# Nanobody changes at the surface of a Rho guanine nucleotide exchange factor

Target, a Rho guanine nucleotide exchange factor from Bacillota: MKRNVWLTVHGEQQYEGMSADSSDLRVRGTMEETRDGYLLRYEETDGDGKVTTATRLALAPDCIILTRTGEVTSEMVFAEGKEHTSFYAVPYGTLTVAVKAESVKWKLDEDGGMLALRYAITIGGQRGKCALRIRVRTEE

Starting nanobody, numbered sequentially rather than by an antibody scheme: EVQLVESGGGLVQPGRSLTLSCAASGFKVGSRLVGWYRQAPGKQRELVAAIIFGNTFYADSVKGRFTISRDNAKNSIYLQMNSLRPEDTALYYCAARLILSYRNYWGQGTQVTVSS

Computed backbone of the complex, before any changes:
């Protein structure tokens, strides 16, 4: 069953030799129950209302797969203690990205819930640490 | 609180150069994917150049003529535009996003006009 939801998305990152940085977003999206868990989707737009990036999170008991498409295209697989290497595609080029999940947790039901992950990242040769937290609430 | 302010646009003759500047406040540019976009009348906004860490990317139409750079100490991004052509006429915008974030921050734009 697909439901309309609000997502409060908080991202943090700190790359070696650089200041910590973060972002917050409140956005509408969808939550769908799957065989193994849940699927979350949301989109970002530019100042003209054009969709620039679509994000998909597939939540399974021991794994979160984060996929982005649009101006940025990437797939990141988060399973605790495991490294996953892939590509981070931007217009006119790609970078190698590797993530190693330190913590992958989520608890959702038909009314929503939360997910949180912490991971190490290497992207384009730069090392860092990141966290993502999302609160999901069904629309009324 | 988050602000990007572009400057350095103007009217120039073909073949000349301009340097665009983008001053950022409310966040640090060093760990973001930062780019210059342009929008000509009647066309969609297009990415011209981008920088992330030590990596730069350019549209084919500007490769070899434009150079993007970043000064982390001044929290600023630059676009050096050489050998300007009439087709480079556009409103130029600076934009920044966290690498794994969904939110871009945009400036107001600076006009570049290339004509005789």

All structures and binding effects described here are computed predictions, not experimental measurements.

## CDR3 and its neighbours on the target's strands

Problem: Indicate whether p.Gly30Phe + p.Leu100Gln + p.Tyr102Trp raises, lowers, or preserves predicted binding.

Solution: Preserves it. In CDR1, Phe30 gains contact with target Met18 and Gln126. In CDR3, Gln100 leaves the target's hydrophobic cluster of Met76, Tyr88, Tyr119 and Ile121, while Trp102 trades the tyrosine's contacts for target Arg68. Gains may offset losses. The parent sequence, the best design so far and the basis of each step, remains the starting nanobody.

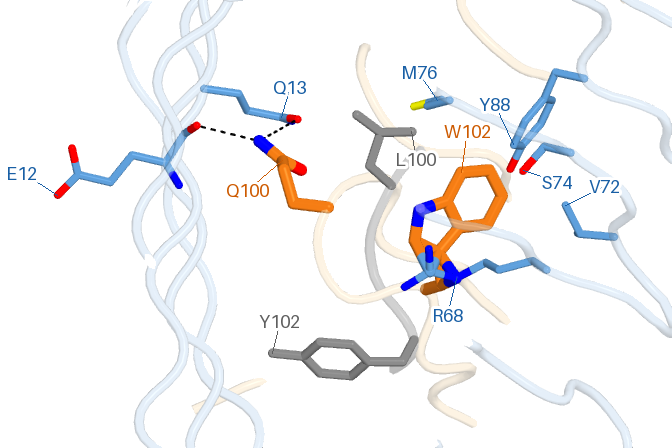
Close-up of p.Tyr102Trp + p.Leu100Gln, with old side chains gray, new ones orange, and target residues including Arg68, Met76 and Tyr88 blue. Throughout, dashed lines are the polar contacts of just the one model drawn; a bond that most other predictions lack is treated as absent in the text.

Problem: Assess whether p.Ser101Gln damages predicted binding.

Solution: It doesn't; modelled binding is stable. Binder Ser101 hydrogen-bonds to target Ser23, whereas glutamine only brushes the surrounding strands. That bond appears dispensable. The parent sequence stays.

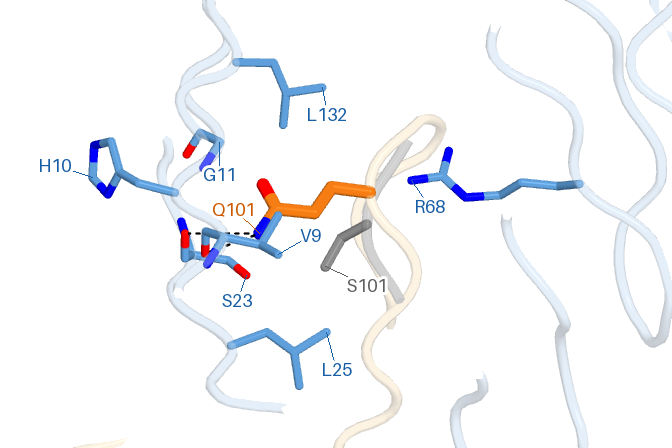
The change p.Ser101Gln beside target Val9, Ser23 and Leu25.

Problem: How does p.Ile99Thr + p.Leu100Glu + p.Ser101His change computed affinity?

Solution: Probably leaves it unchanged. Binder positions 99 and 100 give up hydrophobic packing around target Tyr88. Possibly in compensation, Glu100 forms a salt bridge with target Arg68, and His101 hydrogen-bonds to target Ser23 and Glu44. These changes are not kept.

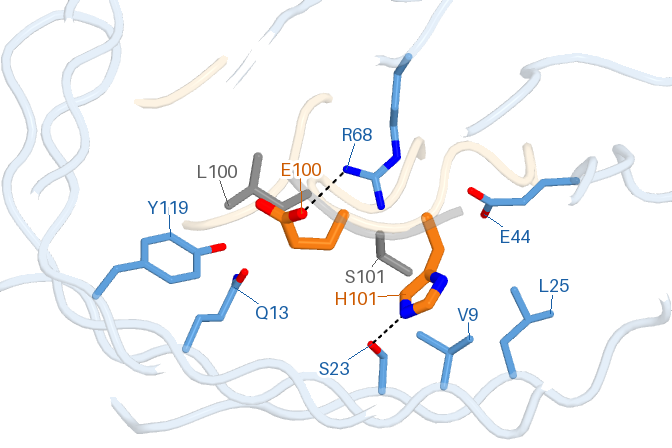
The changes p.Leu100Glu + p.Ser101His near target Ser23, Glu44 and Arg68.

## CDR2 and the adjoining loops

Problem: Report the expected binding outcome of p.Phe53Val + p.Arg103His + p.Asn104Lys relative to the parent sequence.

Solution: Likely comparable. The smaller Val53 in CDR2 still reaches target Tyr15 and Gln126, exchanging Met18 for Ile123. Binder His103 retains the backbone hydrogen bond to target Glu44, and Lys104 adds a salt bridge to target Glu71. With no net benefit, the parent sequence stands.

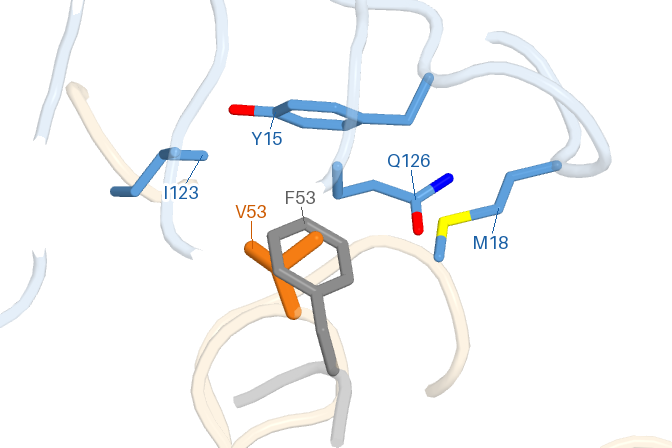
The change p.Phe53Val among target Tyr15, Met18, Ile123 and Gln126.

Problem: Indicate whether p.Phe57Leu raises, lowers, or preserves predicted binding.

Solution: Lowers it. The binder's Phe57 ring lies across target Val90, Tyr92, Gly93 and Leu95, of which leucine holds only Tyr92. Framework Tyr37 also loses its hydrogen bond to target Glu71. Both side chains are hydrophobic, so the ring's broad, flat shape probably matters. Phe57 stays.

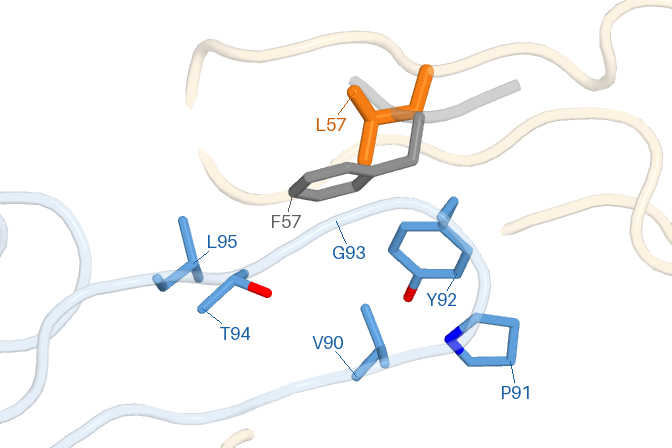
The change p.Phe57Leu against the target stretch from Val90 to Leu95.

Problem: Assess whether p.Ser31Leu + p.Phe57Tyr + p.Tyr102Lys damages predicted binding.

Solution: It does; modelled binding suffers greatly, and the set is discarded. The variant cannot be placed reliably, so its contacts are unknown. In the parent sequence, Ser31 meets target Gln13 and Tyr15, while both replaced rings cover largely nonpolar surfaces. Added polarity may suit those surfaces poorly, but no single change can be blamed.

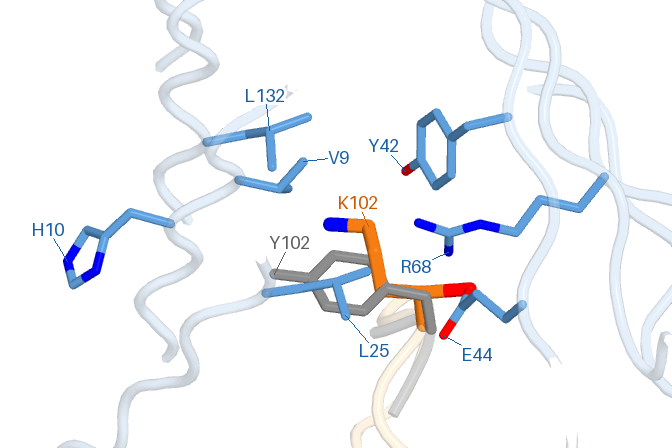
The site of p.Tyr102Lys, with target Val9, Leu25, Tyr42 and Glu44.

## Around target Tyr88 and Leu95

Problem: How does p.Ile99Val change computed affinity?

Solution: Probably leaves it unchanged. One carbon smaller, binder Val99 no longer reaches target Tyr15, but it keeps the packing against target Tyr88 and Ile123 and the backbone hydrogen bond to Tyr88. A smaller branched side chain seems sufficient, though Ile99 is retained.

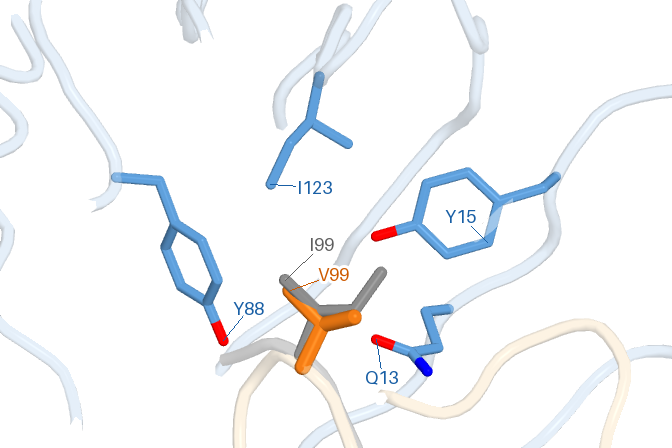
The change p.Ile99Val beside target Tyr15, Tyr88 and Ile123.

Problem: Report the expected binding outcome of p.Phe57Val + p.Ile99Ser + p.Asn104Tyr relative to the parent sequence.

Solution: Likely severely impaired. No trustworthy arrangement of the complex emerges. Shrinking binder Phe57 and Ile99 together plausibly strips packing from the target surface around Tyr88 and Val90, although this step cannot separate the changes. None is kept.

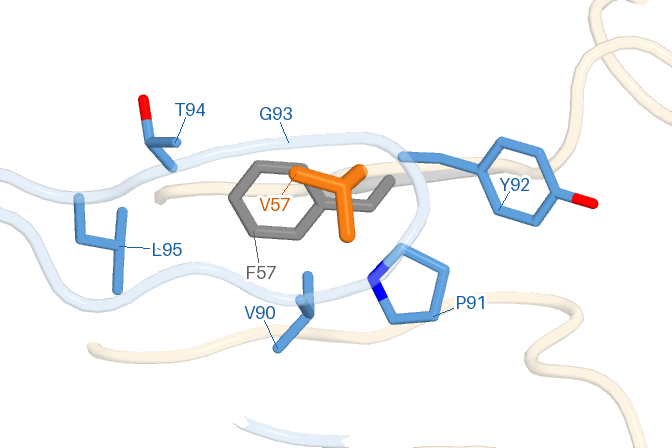
The site of p.Phe57Val, with target Val90, Tyr92 and Leu95.

Problem: Indicate whether p.Ile52Val + p.Tyr58Ile + p.Leu100Gln raises, lowers, or preserves predicted binding.

Solution: Preserves it. Binder positions 52 and 58 only graze the target before and after. Gln100 packs less extensively than leucine, but keeps contact with target Met76 and Arg68 and hydrogen-bonds to target Tyr119. Such polar neighbours may explain why this site accepts glutamine and glutamate. The parent sequence stays.

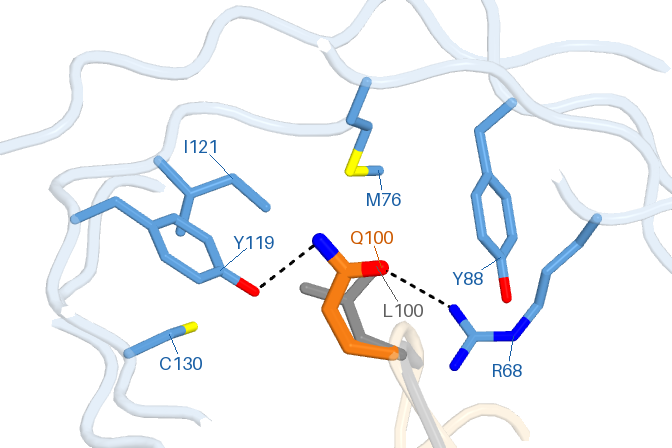
The change p.Leu100Gln among target Arg68, Met76 and Tyr119.

Problem: Assess whether p.Asn55Leu damages predicted binding.

Solution: It doesn't; modelled binding is stable. Binder Asn55 rests against target Leu95, and leucine, though more hydrophobic, makes only glancing contact there. Binder Phe53 picks up target Ile123, perhaps compensating. The change is not adopted.

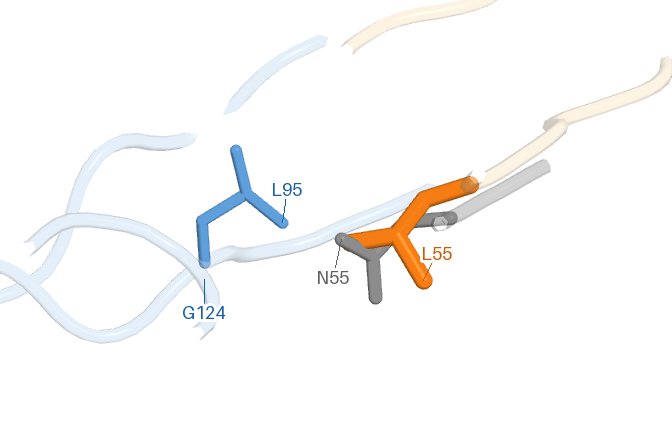
The change p.Asn55Leu near target Leu95 and Gly124.

## CDR1 and CDR3 along target Asp21 to Leu25

Problem: How does p.Gly30Glu + p.Arg32Leu + p.Leu33Gly change computed affinity?

Solution: Probably lowers it. Binder Leu32 cannot form arginine's salt bridge with target Asp21, Glu30 brings negative charge with little contact, and Gly33 has no lasting contact. The lost charge pair is a plausible cause, but glycine could also loosen the loop. The set is dropped.

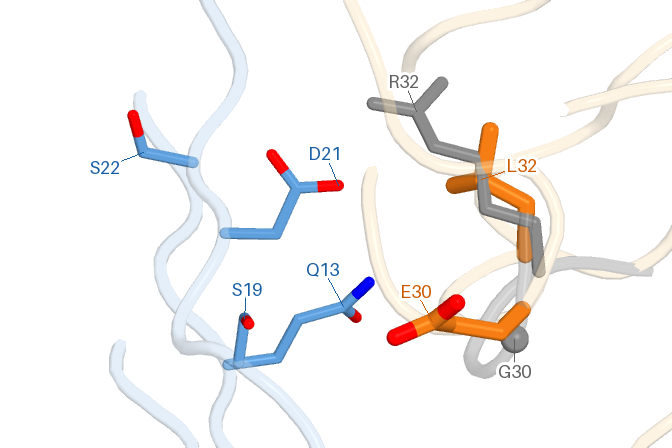
The changes p.Arg32Leu + p.Gly30Glu near target Gln13, Ser19 and Asp21.

Problem: Report the expected binding outcome of p.Arg32Gln + p.Phe57Met + p.Tyr102Arg relative to the parent sequence.

Solution: Likely much impaired, so the parent sequence stands. The binder gives up the charge that pairs with target Asp21 and the rings that cover target Val90 and Leu25. These losses may add up, but there is no dependable model of the new contacts.

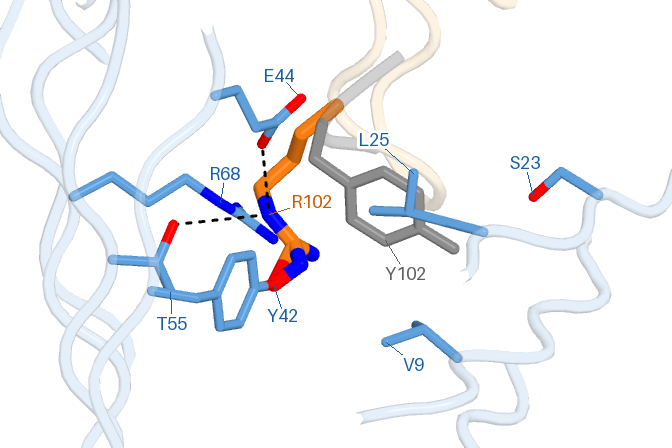
The site of p.Tyr102Arg, with target Val9, Leu25, Glu44 and Arg68.

Problem: Indicate whether p.Leu98Pro + p.Tyr102Phe + p.Asn104Tyr raises, lowers, or preserves predicted binding.

Solution: Raises it, and this variant becomes the parent sequence. Binder Tyr104 hydrogen-bonds to target Glu71, which asparagine scarcely reaches. Phe102 loses tyrosine's hydrogen bonds to target Val9 and Leu25 but still packs there, and its backbone bonds to target Glu44. Pro98 surrenders most of leucine's packing, yet may stiffen CDR3 in a useful shape. The credit belongs to the set as a whole.

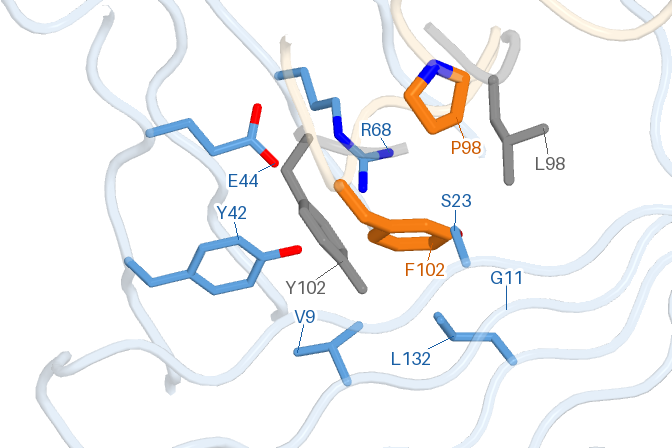
The changes p.Tyr102Phe + p.Leu98Pro with target Val9, Ser23, Tyr42 and Glu44.

Problem: Assess whether p.Arg103Ser damages predicted binding.

Solution: It doesn't; modelled binding improves, and Ser103 joins the parent sequence. Neither residue makes much contact in this background, so local contacts do not explain the gain. Elsewhere, binder Ser31 meets target Asp21, and binder Arg97 hydrogen-bonds to target Tyr88 while approaching the similarly charged target Arg68. The smaller side chain may let the loop settle differently.

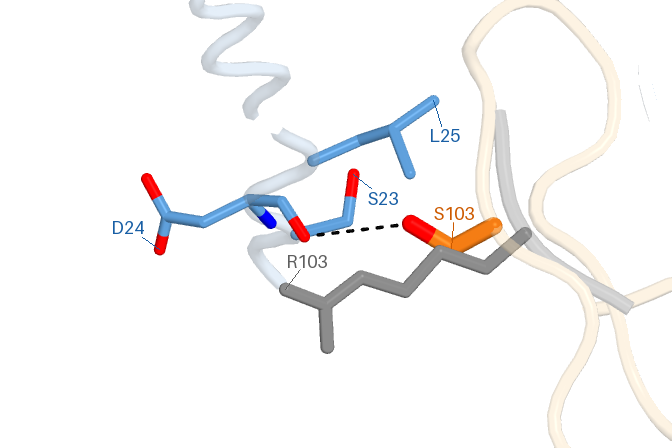
The change p.Arg103Ser beside target Ser23, Asp24 and Leu25.

Problem: How does p.Ser101Gln change computed affinity in this new parent sequence?

Solution: Probably leaves it unchanged. Binder Gln101 exchanges hydrogen bonds with target Ser23 and Arg68 for packing against target Gly11 and Leu132, apparently an even trade. Ser101 stays.

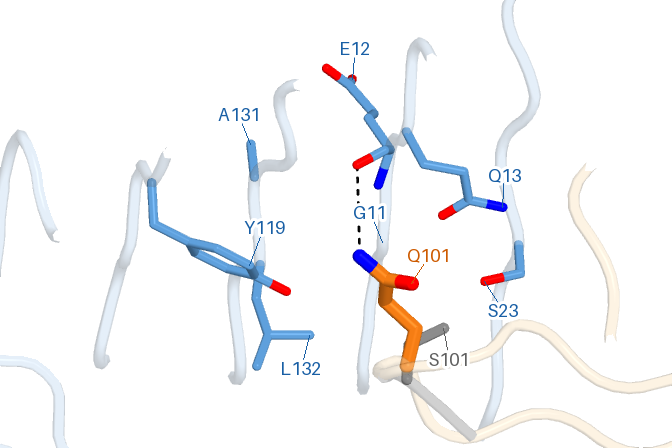
The change p.Ser101Gln near target Gly11, Ser23 and Leu132.

## CDR1 near target Met18 and Val90

Problem: Report the expected binding outcome of p.Lys28Asp relative to the parent sequence.

Solution: Likely impaired. Binder Lys28 lies against target Ser19 and Asp21, with a backbone hydrogen bond to the latter. Aspartate bonds only to the backbone of target Ser19. Placing a negative charge near target Asp21 is probably unfavorable. Lys28 is retained.

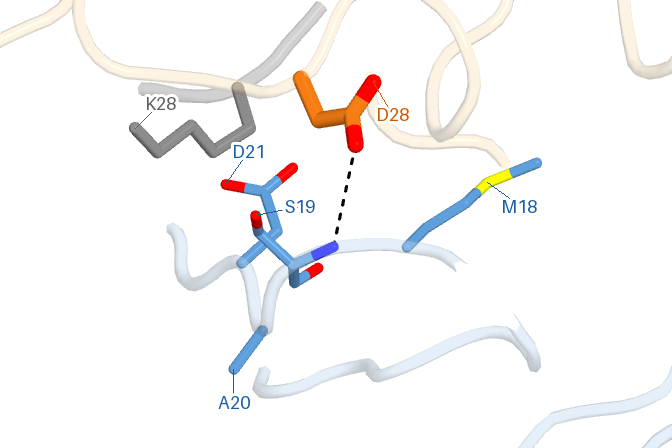
The change p.Lys28Asp beside the target stretch from Met18 to Asp21.

Problem: Indicate whether p.Leu33Phe raises, lowers, or preserves predicted binding.

Solution: Preserves it. Binder position 33 loses target Val90, and binder Lys28 loses its contacts too, while others appear, such as binder Ser31 against target Met18. This suggests that the previous step's penalty owes more to charge than to lost contact. The parent sequence stays.

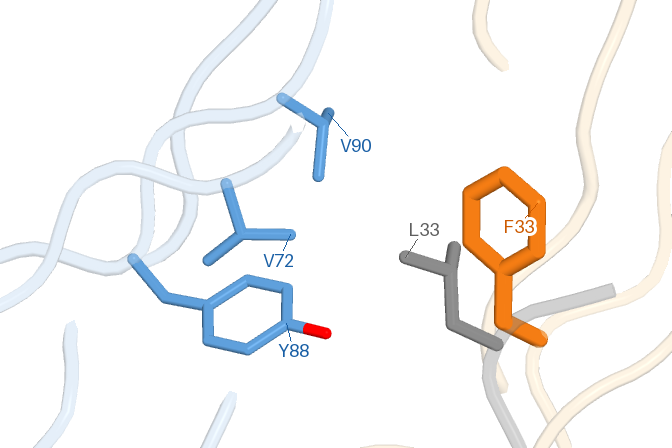
The change p.Leu33Phe near target Val72, Tyr88 and Val90.

Problem: Assess whether p.Gly30Ser damages predicted binding.

Solution: It does; modelled binding suffers, so Gly30 stays. Both residues merely skim target Met18. More distant hydrogen bonds shift, with binder Gln44 losing target Lys50 and binder Arg97 trading target Tyr88 for Thr53. The contacts give no clear explanation, and simple crowding is doubtful because phenylalanine is tolerated here in the first step's combination.

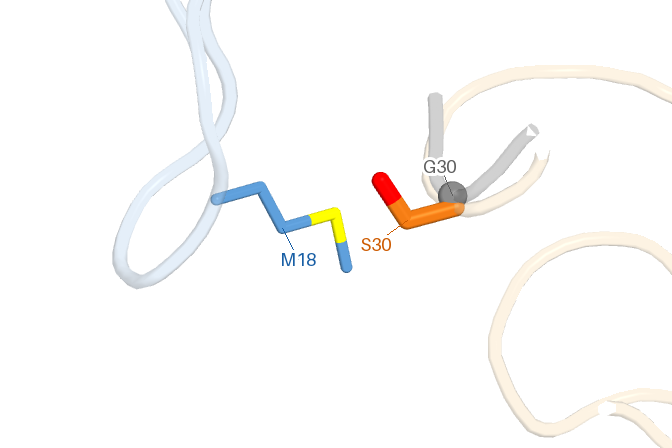
The change p.Gly30Ser beside target Met18.

## The whole interface

The best design carries p.Leu98Pro + p.Tyr102Phe + p.Arg103Ser + p.Asn104Tyr. Its predicted binding is far better than the starting nanobody's, with moderate confidence in the modelled interface.

Final sequence: EVQLVESGGGLVQPGRSLTLSCAASGFKVGSRLVGWYRQAPGKQRELVAAIIFGNTFYADSVKGRFTISRDNAKNSIYLQMNSLRPEDTALYYCAARPILSFSYYWGQGTQVTVSS

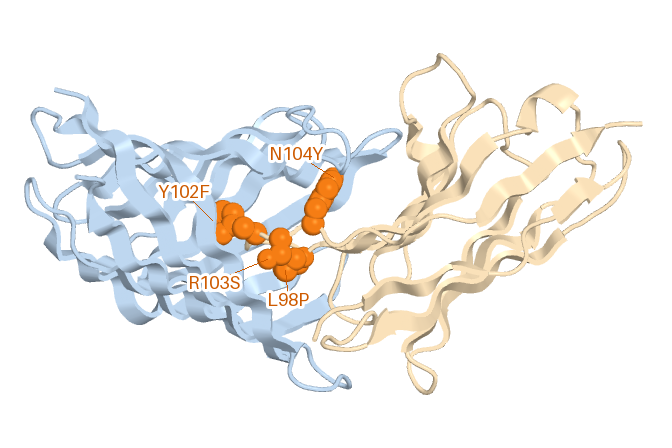
The final complex, with the target pale blue, the binder pale orange, and side chains that differ from the start as orange spheres.

The predictions favor hydrophobic packing on the target's strands, supported by polar contacts. The clearest preference is for phenylalanine at binder position 57, across the target surface from Val90 to Leu95. A branched hydrophobic residue at binder position 99 suits target Tyr88 and Ile123. The favored CDR3 combines Pro98, Phe102 against target Val9 and Leu25, and Tyr104 reaching target Glu71. In that setting, serine is preferred to arginine at binder position 103.

The models also favor Lys28 and Arg32 in CDR1, both positive and near target Asp21, with Gly30 between them. Binder Arg97 pairs with target Glu44, and framework Leu47 covers target Pro91 and Tyr92, though neither is tested by substitution. Binder positions 55, 100 and 101 tolerate the alternatives tried without a predicted gain.

The predictions argue against replacing binder Phe57, making CDR1 more acidic, or putting serine at binder position 30. A positive charge at binder position 102 is also suspect, although it appears only in combinations that remove Phe57 as well.